# Nanobody swaps against a putative two-component transcriptional regulator

The target was a putative two-component transcriptional regulator from bacteria, possibly a single domain of it.

Target sequence: MGGVVFDTRHGRATVDGVPVDLTSQEVAVLSYLIHNTGRLISRTELSEHIYEYDGDRDSNTIAVFINRLRKKLGPDLIQTVRGRGYMIDAA

Starting nanobody, numbered sequentially along the chain: QVQLQESGGGLVQAGGSLRLSCAASGNTSRINLMGWYRQAPGKERELVASIVRNGGTYYADSVKGRFTISRDNAKNTVYLQMNSLKPEDTAVYYCAANRPLRSGLVIIGPDATDYWGQGTQVTVSS

Co-folded model of the target and the binder:
Amino acid sequence: MGGVVFDTRHGRATVDGVPVDLTSQEVAVLSYLIHNTGRLISRTELSEHIYEYDGDRDSNTIAVFINRLRKKLGPDLIQTVRGRGYMIDAA
Amino acid sequence: QVQLQESGGGLVQAGGSLRLSCAASGNTSRINLMGWYRQAPGKERELVASIVRNGGTYYADSVKGRFTISRDNAKNTVYLQMNSLKPEDTAVYYCAANRPLRSGLVIIGPDATDYWGQGTQVTVSS
């Protein structure tokens, strides 16, 4: 099966052909990692690109989005390097 | 290396039909997603339709119900049946193919496309 499919232009995902709802923040995190495949992206870098106008900042919010993405799209999608950041492996 | 060869473009009157074909050759073993994008003069290249190896299909909203994508995995060929054509469908149509990421994730989008065909012109006269 094709497993997980993500449409970068529209920010939409399917798992085994079934649409999966992603929030705008989840789409933003996923899209950034996808456009930077193979590069380790720090929590700070992700936060800066996601929260340009964020007045209510929880330092754990990025990890929550990563965990939600893993639950929705699969545990092996996003790699974590503890203390360093996140990455999606290139093809 | 993968080569994509389109065929089937041409001139057709509004309301008419065309069928595009795209054959992939070369090292095709990792190709999962194949599909079609189009680009009209002065516009960005946009997704028309994509199909994964197992048959899942994805369409742009502007073509749903009018266009049908299909593939023949044995021939490494993808087809686009275009019905009820409109002048707005006039564009160069490009075959596209890409591999999944290592995780198995398949990405739809022009920036994620590994291989492009040379394009075939479709012109729909009013």

All structures and effects on binding described here were computed predictions, not measurements.

## The CDR3 loop

The first candidate, R102Y/I108V, had much weaker predicted binding than the starting nanobody. Both swaps lay in CDR3. Y102 still rested against target D89 but lacked the arginine's backbone hydrogen bond with target A90. V108 kept its packing on target V5 and D7 and its backbone pairing with F6, but no longer bonded to T8. The loop seemed to have loosened at both sites, so the starting design remained the incumbent.

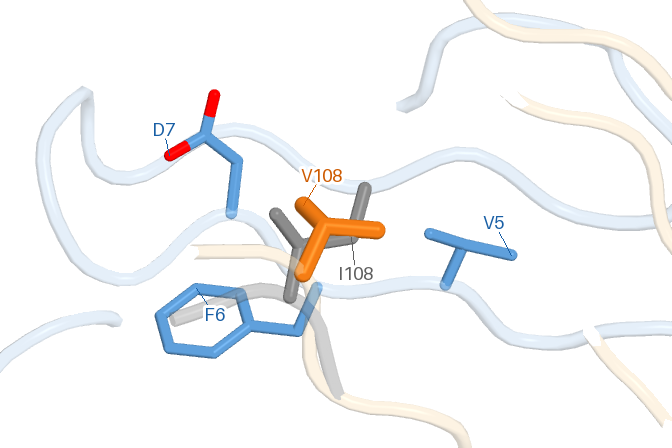
I108V beside target V5, F6 and D7, with the old side chain in gray, the new one in orange and target residues in blue. These views use one predicted model apiece and draw its polar contacts as dashes; the text follows the consensus of the predictions, so the two can differ.

For R102N/L105I/I107M, the predicted effect was strongly negative. No reliable complex emerged, leaving only the old contacts to reason from. The binder's L105 had nestled among target V4, V5, I34 and L77, with I107 also against target I34. Reshaping these hydrophobic side chains may have spoiled the fit, although the loss of R102 could also have mattered.

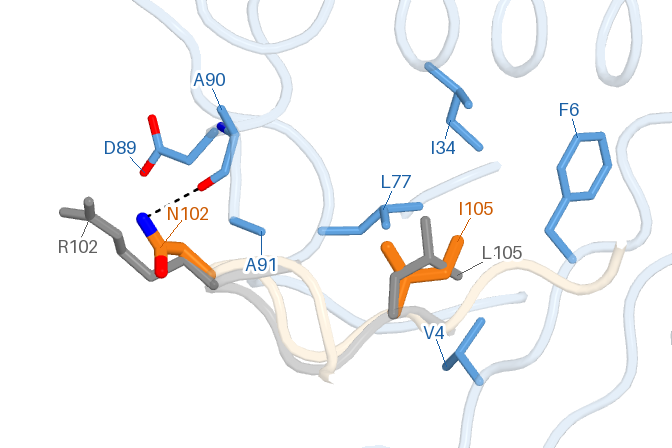
L105I and R102N with target V4, F6, I34, L77, D89, A90 and A91.

I107Y alone weakened predicted binding sharply. Again the nanobody could not be placed on the target with confidence. The isoleucine had lain against target I34, and a larger, hydroxyl-bearing ring was probably a poor match for that aliphatic surface.

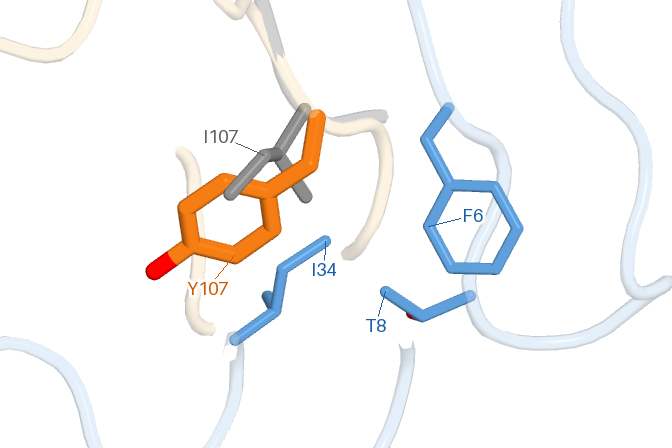
I107Y near target F6, T8 and I34.

## CDR2 and the central strand

With N54I/R102F, predicted binding was weaker. In CDR2, I54 gave up the asparagine's contact with target M1. F102 preserved the packing on target D89 and the backbone bond with A90, while the binder's L105 slipped off target V5. Phenylalanine could not offer the acidic D89 a positive charge as arginine had, but neither swap was tested alone.

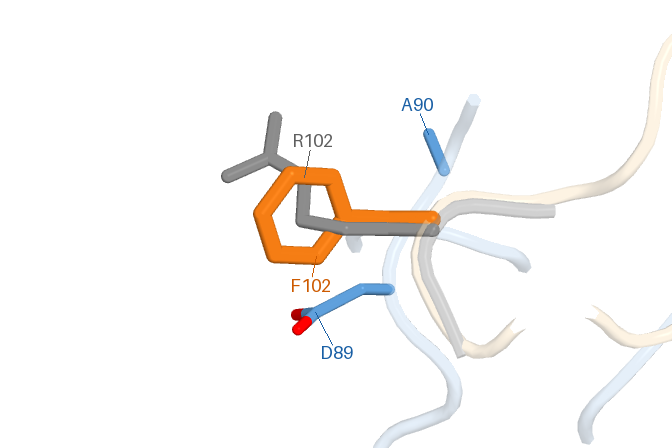
R102F beside target D89 and A90.

The next candidate, Y58T/S103K/I108F, had a large negative predicted effect. Its binding position was too uncertain to yield new contacts. In the incumbent, CDR2's Y58 had covered target V5 and hydrogen-bonded to T14, S103 had grazed target D76 and L77, and I108 had paired its backbone with target F6 and T8. A shorter side chain at 58 or extra bulk at either CDR3 site could have disturbed this arrangement.

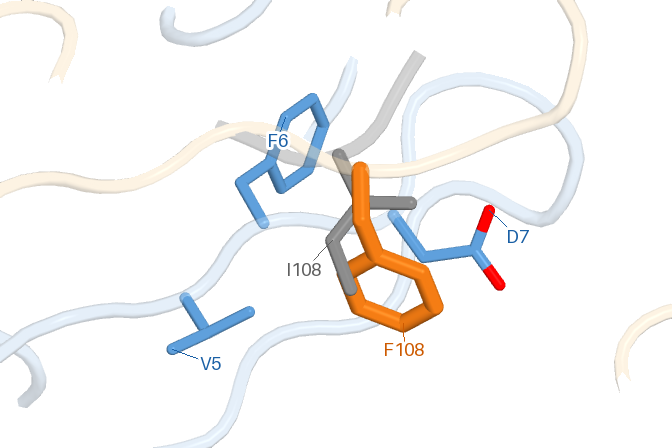
I108F next to target V5, F6 and D7.

Y58R/P100I/R102M gave weaker predicted binding. R58 only brushed target V5 and T14, without the tyrosine's hydrogen bond. Where proline had hardly reached target A91, I100 packed against it and formed a backbone bond. M102 touched target D89 and A91 and moved its backbone bond from A90 to D89, while the binder's I108 lost touch with target D7. The gains at the target's C terminus apparently did not cover the losses.

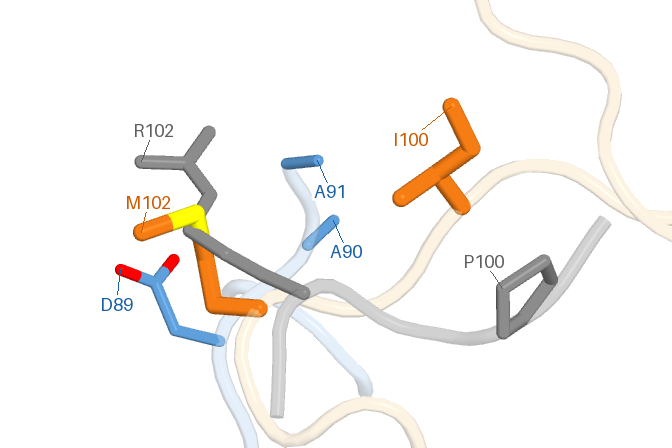
R102M and P100I with target D89, A90 and A91.

The predicted effect of V52T, in CDR2, was negative. Valine and threonine each made only glancing contact with target V5, so the contacts did not explain the result. The two are similar in shape, and a hydroxyl may simply have suited this spot less than a methyl group.

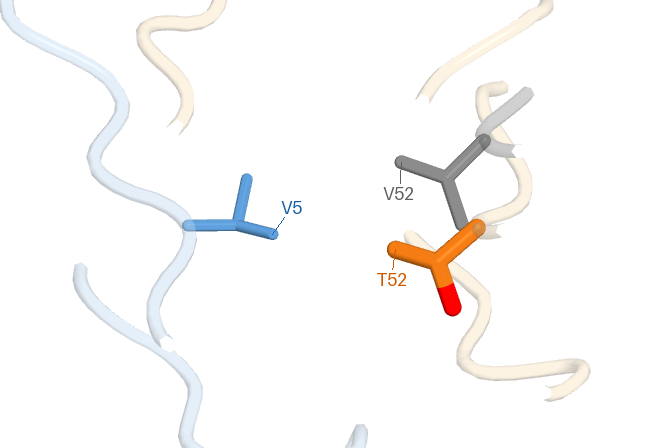
V52T near target V5.

V106I strengthened predicted binding and became the incumbent. Like valine, the isoleucine paired its backbone with target V4 and F6, as one β-strand does with another, and leaned on target V5. With the same partners before and after, the gain plausibly came from an extra carbon covering V5 more fully, while β-branching continued to favor an extended backbone.

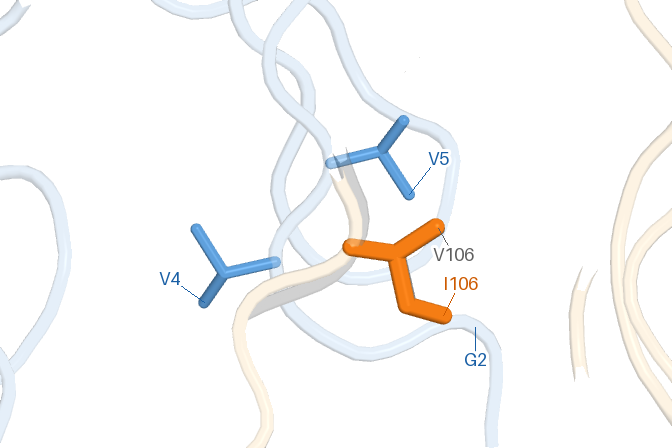
V106I alongside target G2, V4 and V5.

Made on this new incumbent, N54F/P100I/D111W had a negative predicted effect. F54 lost a faint contact with target M1, and I100, like the proline, only skimmed target A91. In CDR3, where D111 had had no stable partner, W111 hydrogen-bonded to target T8 and spread across T8, I34 and H35. The added contacts did not account for the decline, and showed that a larger interface need not be predicted to bind more strongly.

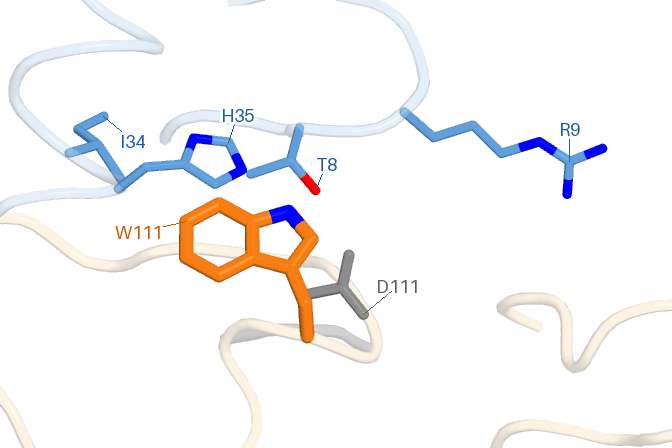
D111W with target T8, R9, I34 and H35.

Predicted binding also fell with I106V/I108L. The restored valine kept its backbone pairing with target V4 and F6 but no longer packed on V5. L108 held on to target V5, D7 and F6 while losing the hydrogen bonds to T8. Since valine at 106 had already fared less well than isoleucine, the reversal probably explained at least part of the drop.

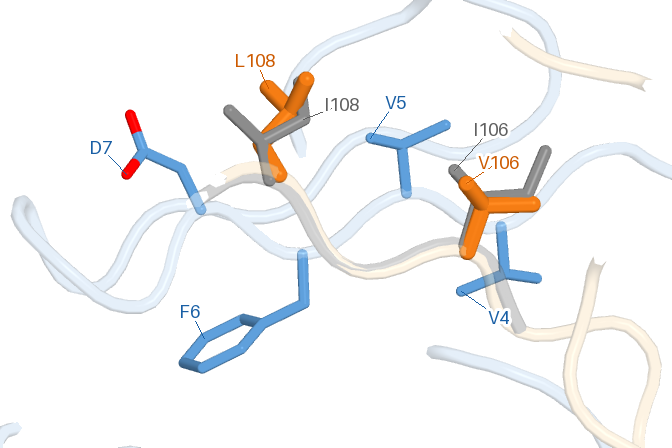
I108L and I106V along target V4, V5, F6 and D7.

## Around the target's C terminus

R99F/L101P, early in CDR3, made predicted binding far weaker. F99 lost the arginine's slight contact with target A91. P101 met target I88 instead of the leucine's partners, A90 and A91, and the binder's R102 gained a backbone bond with target D89. Proline restricts the backbone and has no amide hydrogen, so it may have distorted the loop, though the share due to R99F was unknown.

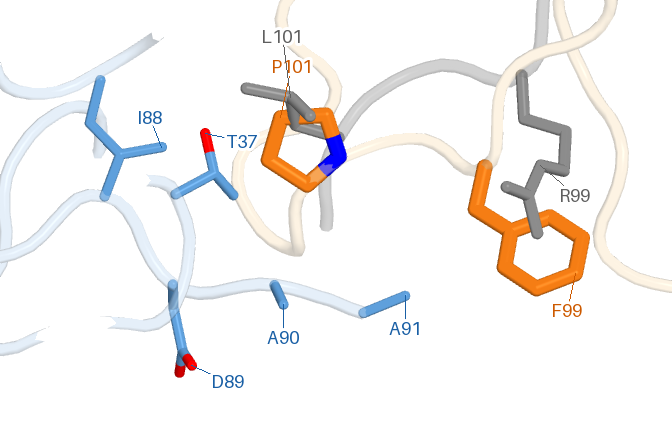
L101P and R99F near target T37, I88, D89, A90 and A91.

In CDR1, R30Q produced a negative predicted effect. Arginine had just reached target A91, whereas glutamine made no lasting contact. The swap may have removed a weak attraction to the target's acidic end, but so marginal a contact offered little evidence.

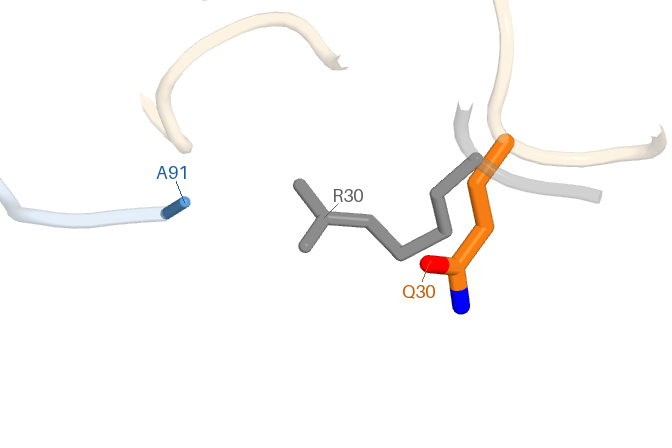
R30Q near target A91.

Predicted binding was weaker for the CDR3 swap G104D. The glycine had scarcely touched target V4, and the aspartate formed a backbone bond with it. The binder's D61 also gained a salt bridge with target R12, and R102 bonded to the backbone of target L77. However, R102 let go of target D89 and A90, and L101 left target A91. Glycine's flexibility may have helped the loop lie along the target's C terminus.

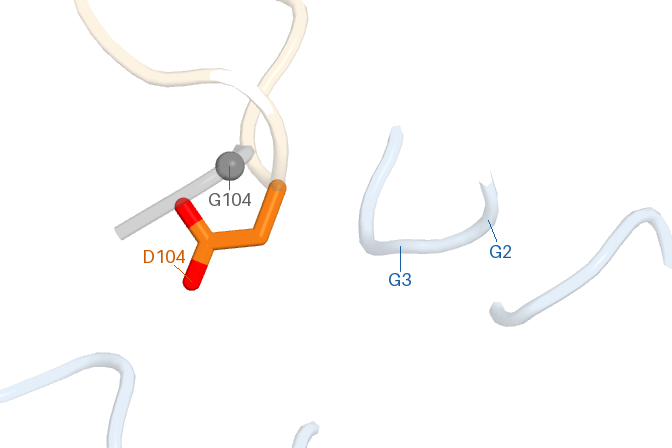
G104D beside target G2 and G3.

The candidate R30Q/G56S/P100A had a positive predicted effect and took over as incumbent. Neither Q30 nor CDR2's S56 held a steady contact, but A100 formed a backbone bond with target A91, which proline had barely reached. The binder's R102 gained a hydrogen bond to target Q79 and shifted its backbone bond from A90 to D89. D111 settled against target H35, while L101 left target A91.

Replacing proline frees an amide hydrogen, which made P100A a plausible contributor, especially as R30Q alone had been unfavorable. Yet P100A was never isolated, and both candidates containing P100I had lost ground.

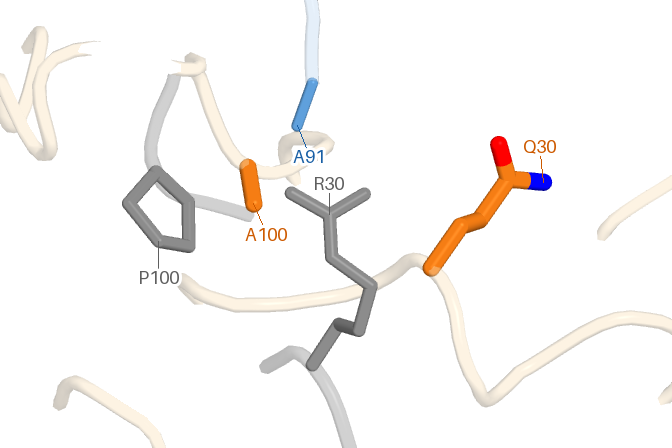
P100A and R30Q with target A91.

## The hydrophobic patch and its rim

L105P/P110A brought a steep fall in predicted binding. The complex could no longer be modelled reliably. The swaps removed the leucine that had sat among target V4, V5, I34 and L77, and the proline that had rested on target R9. Proline at 105 would be expected both to fill that patch poorly and to disturb the adjoining strand, although P110A may have added to the damage.

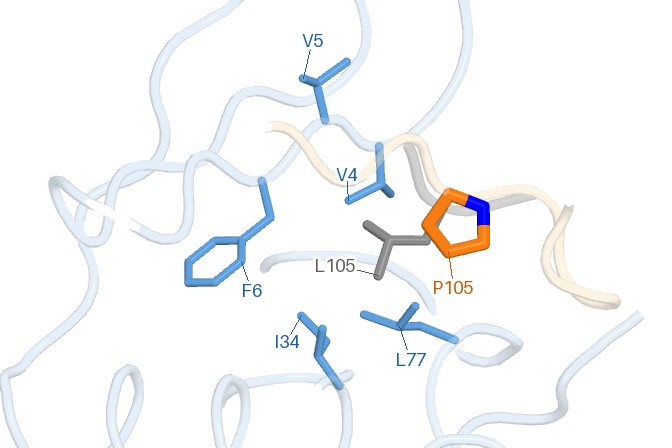
L105P amid target V4, V5, F6, I34 and L77.

For Y58D/S103T/G104A, predicted binding was much weaker. D58 lost the tyrosine's contact with target V5. T103 still lay against target L77, and A104, like glycine, only grazed target V4. Elsewhere, the binder's L101 reached target T37, but A100 lost its bond with target A91, R102 its bond with target Q79, and L105 its packing on target V5. An acid in place of the ring, or a less flexible turn, could have caused these shifts.

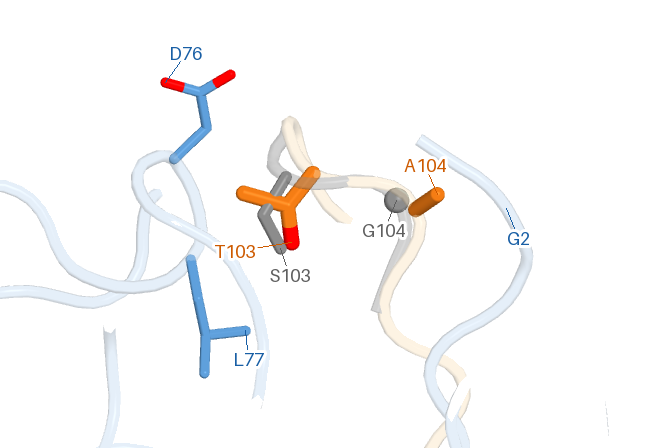
S103T and G104A near target G2, D76 and L77.

The conservative swap D111N had a negative predicted effect. Aspartate had sat against target H35, whereas asparagine found no stable partner. The binder's A100 and R102 lost their bonds with target A91 and Q79, respectively, and Y58 left target V5. New contacts, including the binder's L33 with target V5 and S56 with target D16, did not compensate. The negative charge may have helped seat the loop near target H35 and R9.

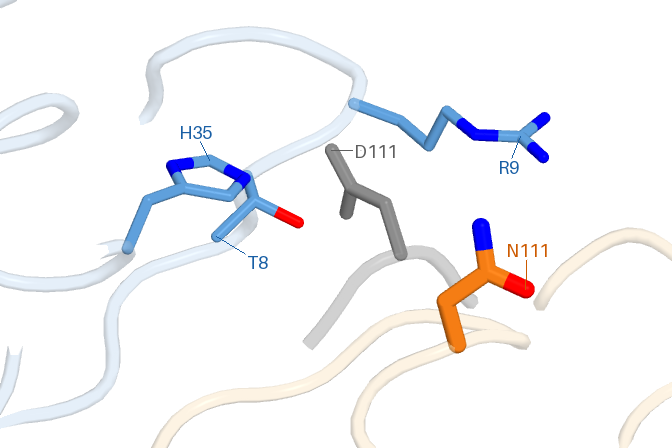
D111N with target T8, R9 and H35.

With N54D/Y58R, predicted binding was stronger, and this candidate became the incumbent. Position 54 had no steady contact before or after. R58 traded the tyrosine's packing on target V5 for light contact with M1, V5 and T14. The binder's R102 gained packing on target Q79, while I108 drew away from target V5. These changes did not clearly explain the gain. Y58R had also appeared in an unfavorable candidate, so it could not be credited alone.

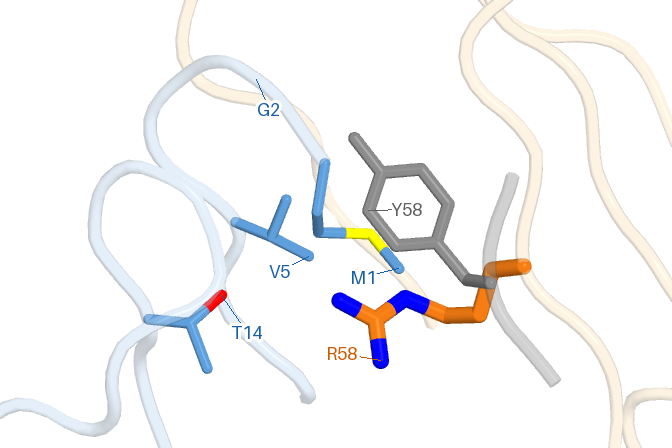
Y58R near target M1, G2, V5 and T14.

I108L left predicted binding essentially unchanged, and the incumbent stayed. Leucine retained the hydrogen bonds with target F6 and T8 and added packing on V5. In this background either aliphatic side chain served, which suggested that the earlier decline with I106V/I108L owed more to position 106.

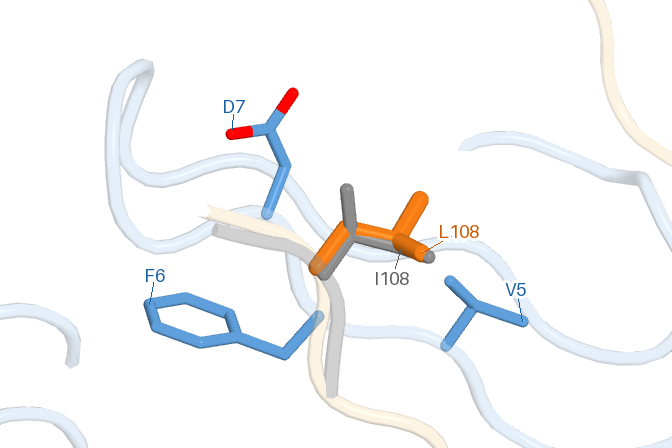
I108L beside target V5, F6 and D7.

## The complete interface

The best design carried R30Q/N54D/G56S/Y58R/P100A/V106I. Its predicted binding was far stronger than that of the starting nanobody, and its interface was modelled with confidence.

Final sequence: QVQLQESGGGLVQAGGSLRLSCAASGNTSQINLMGWYRQAPGKERELVASIVRDGSTRYADSVKGRFTISRDNAKNTVYLQMNSLKPEDTAVYYCAANRALRSGLIIIGPDATDYWGQGTQVTVSS

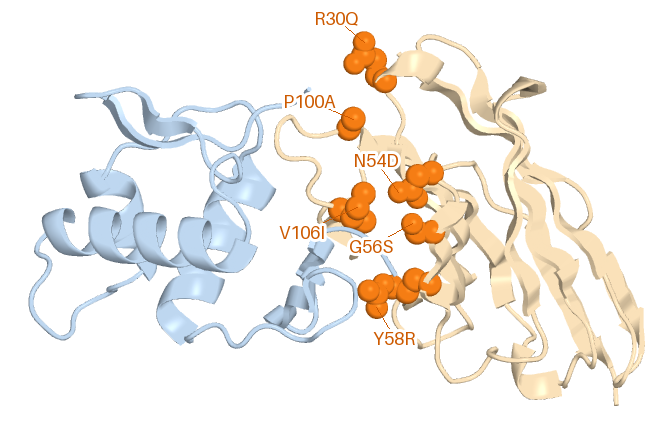
The whole final complex, with the target in pale blue, the binder in pale orange and side chains that differ from the start as orange spheres.

The predictions favored a CDR3 that ran as a strand along target V4 to T8, held by the backbone of binder positions 106 and 108 and supported by aliphatic side chains. L105 filled the patch formed by target V4, V5, I34 and L77, and I107 covered target I34. Isoleucine was preferred to valine at 106, while 108 accepted isoleucine or leucine.

On one flank, the favored binder had A100 bonding through its backbone to target A91, L101 against target I88, R102 engaging target Q79 and D89, and S103 against target L77. On the other, an acidic D111 hydrogen-bonded to target T8 and H35, and P110 rested on target R9. That arginine also formed a salt bridge with the binder's framework residue E44 and a hydrogen bond with the backbone of R45.

Single swaps argued against tyrosine at binder position 107, threonine at 52, aspartate at 104 and asparagine at 111. Evidence from combined swaps, which was less certain, discouraged proline at 101 or 105 and any replacement of R102. Overall, the predictions favored keeping the strand pairing and its close-fitting aliphatic side chains intact over adding bulk to reach more of the target.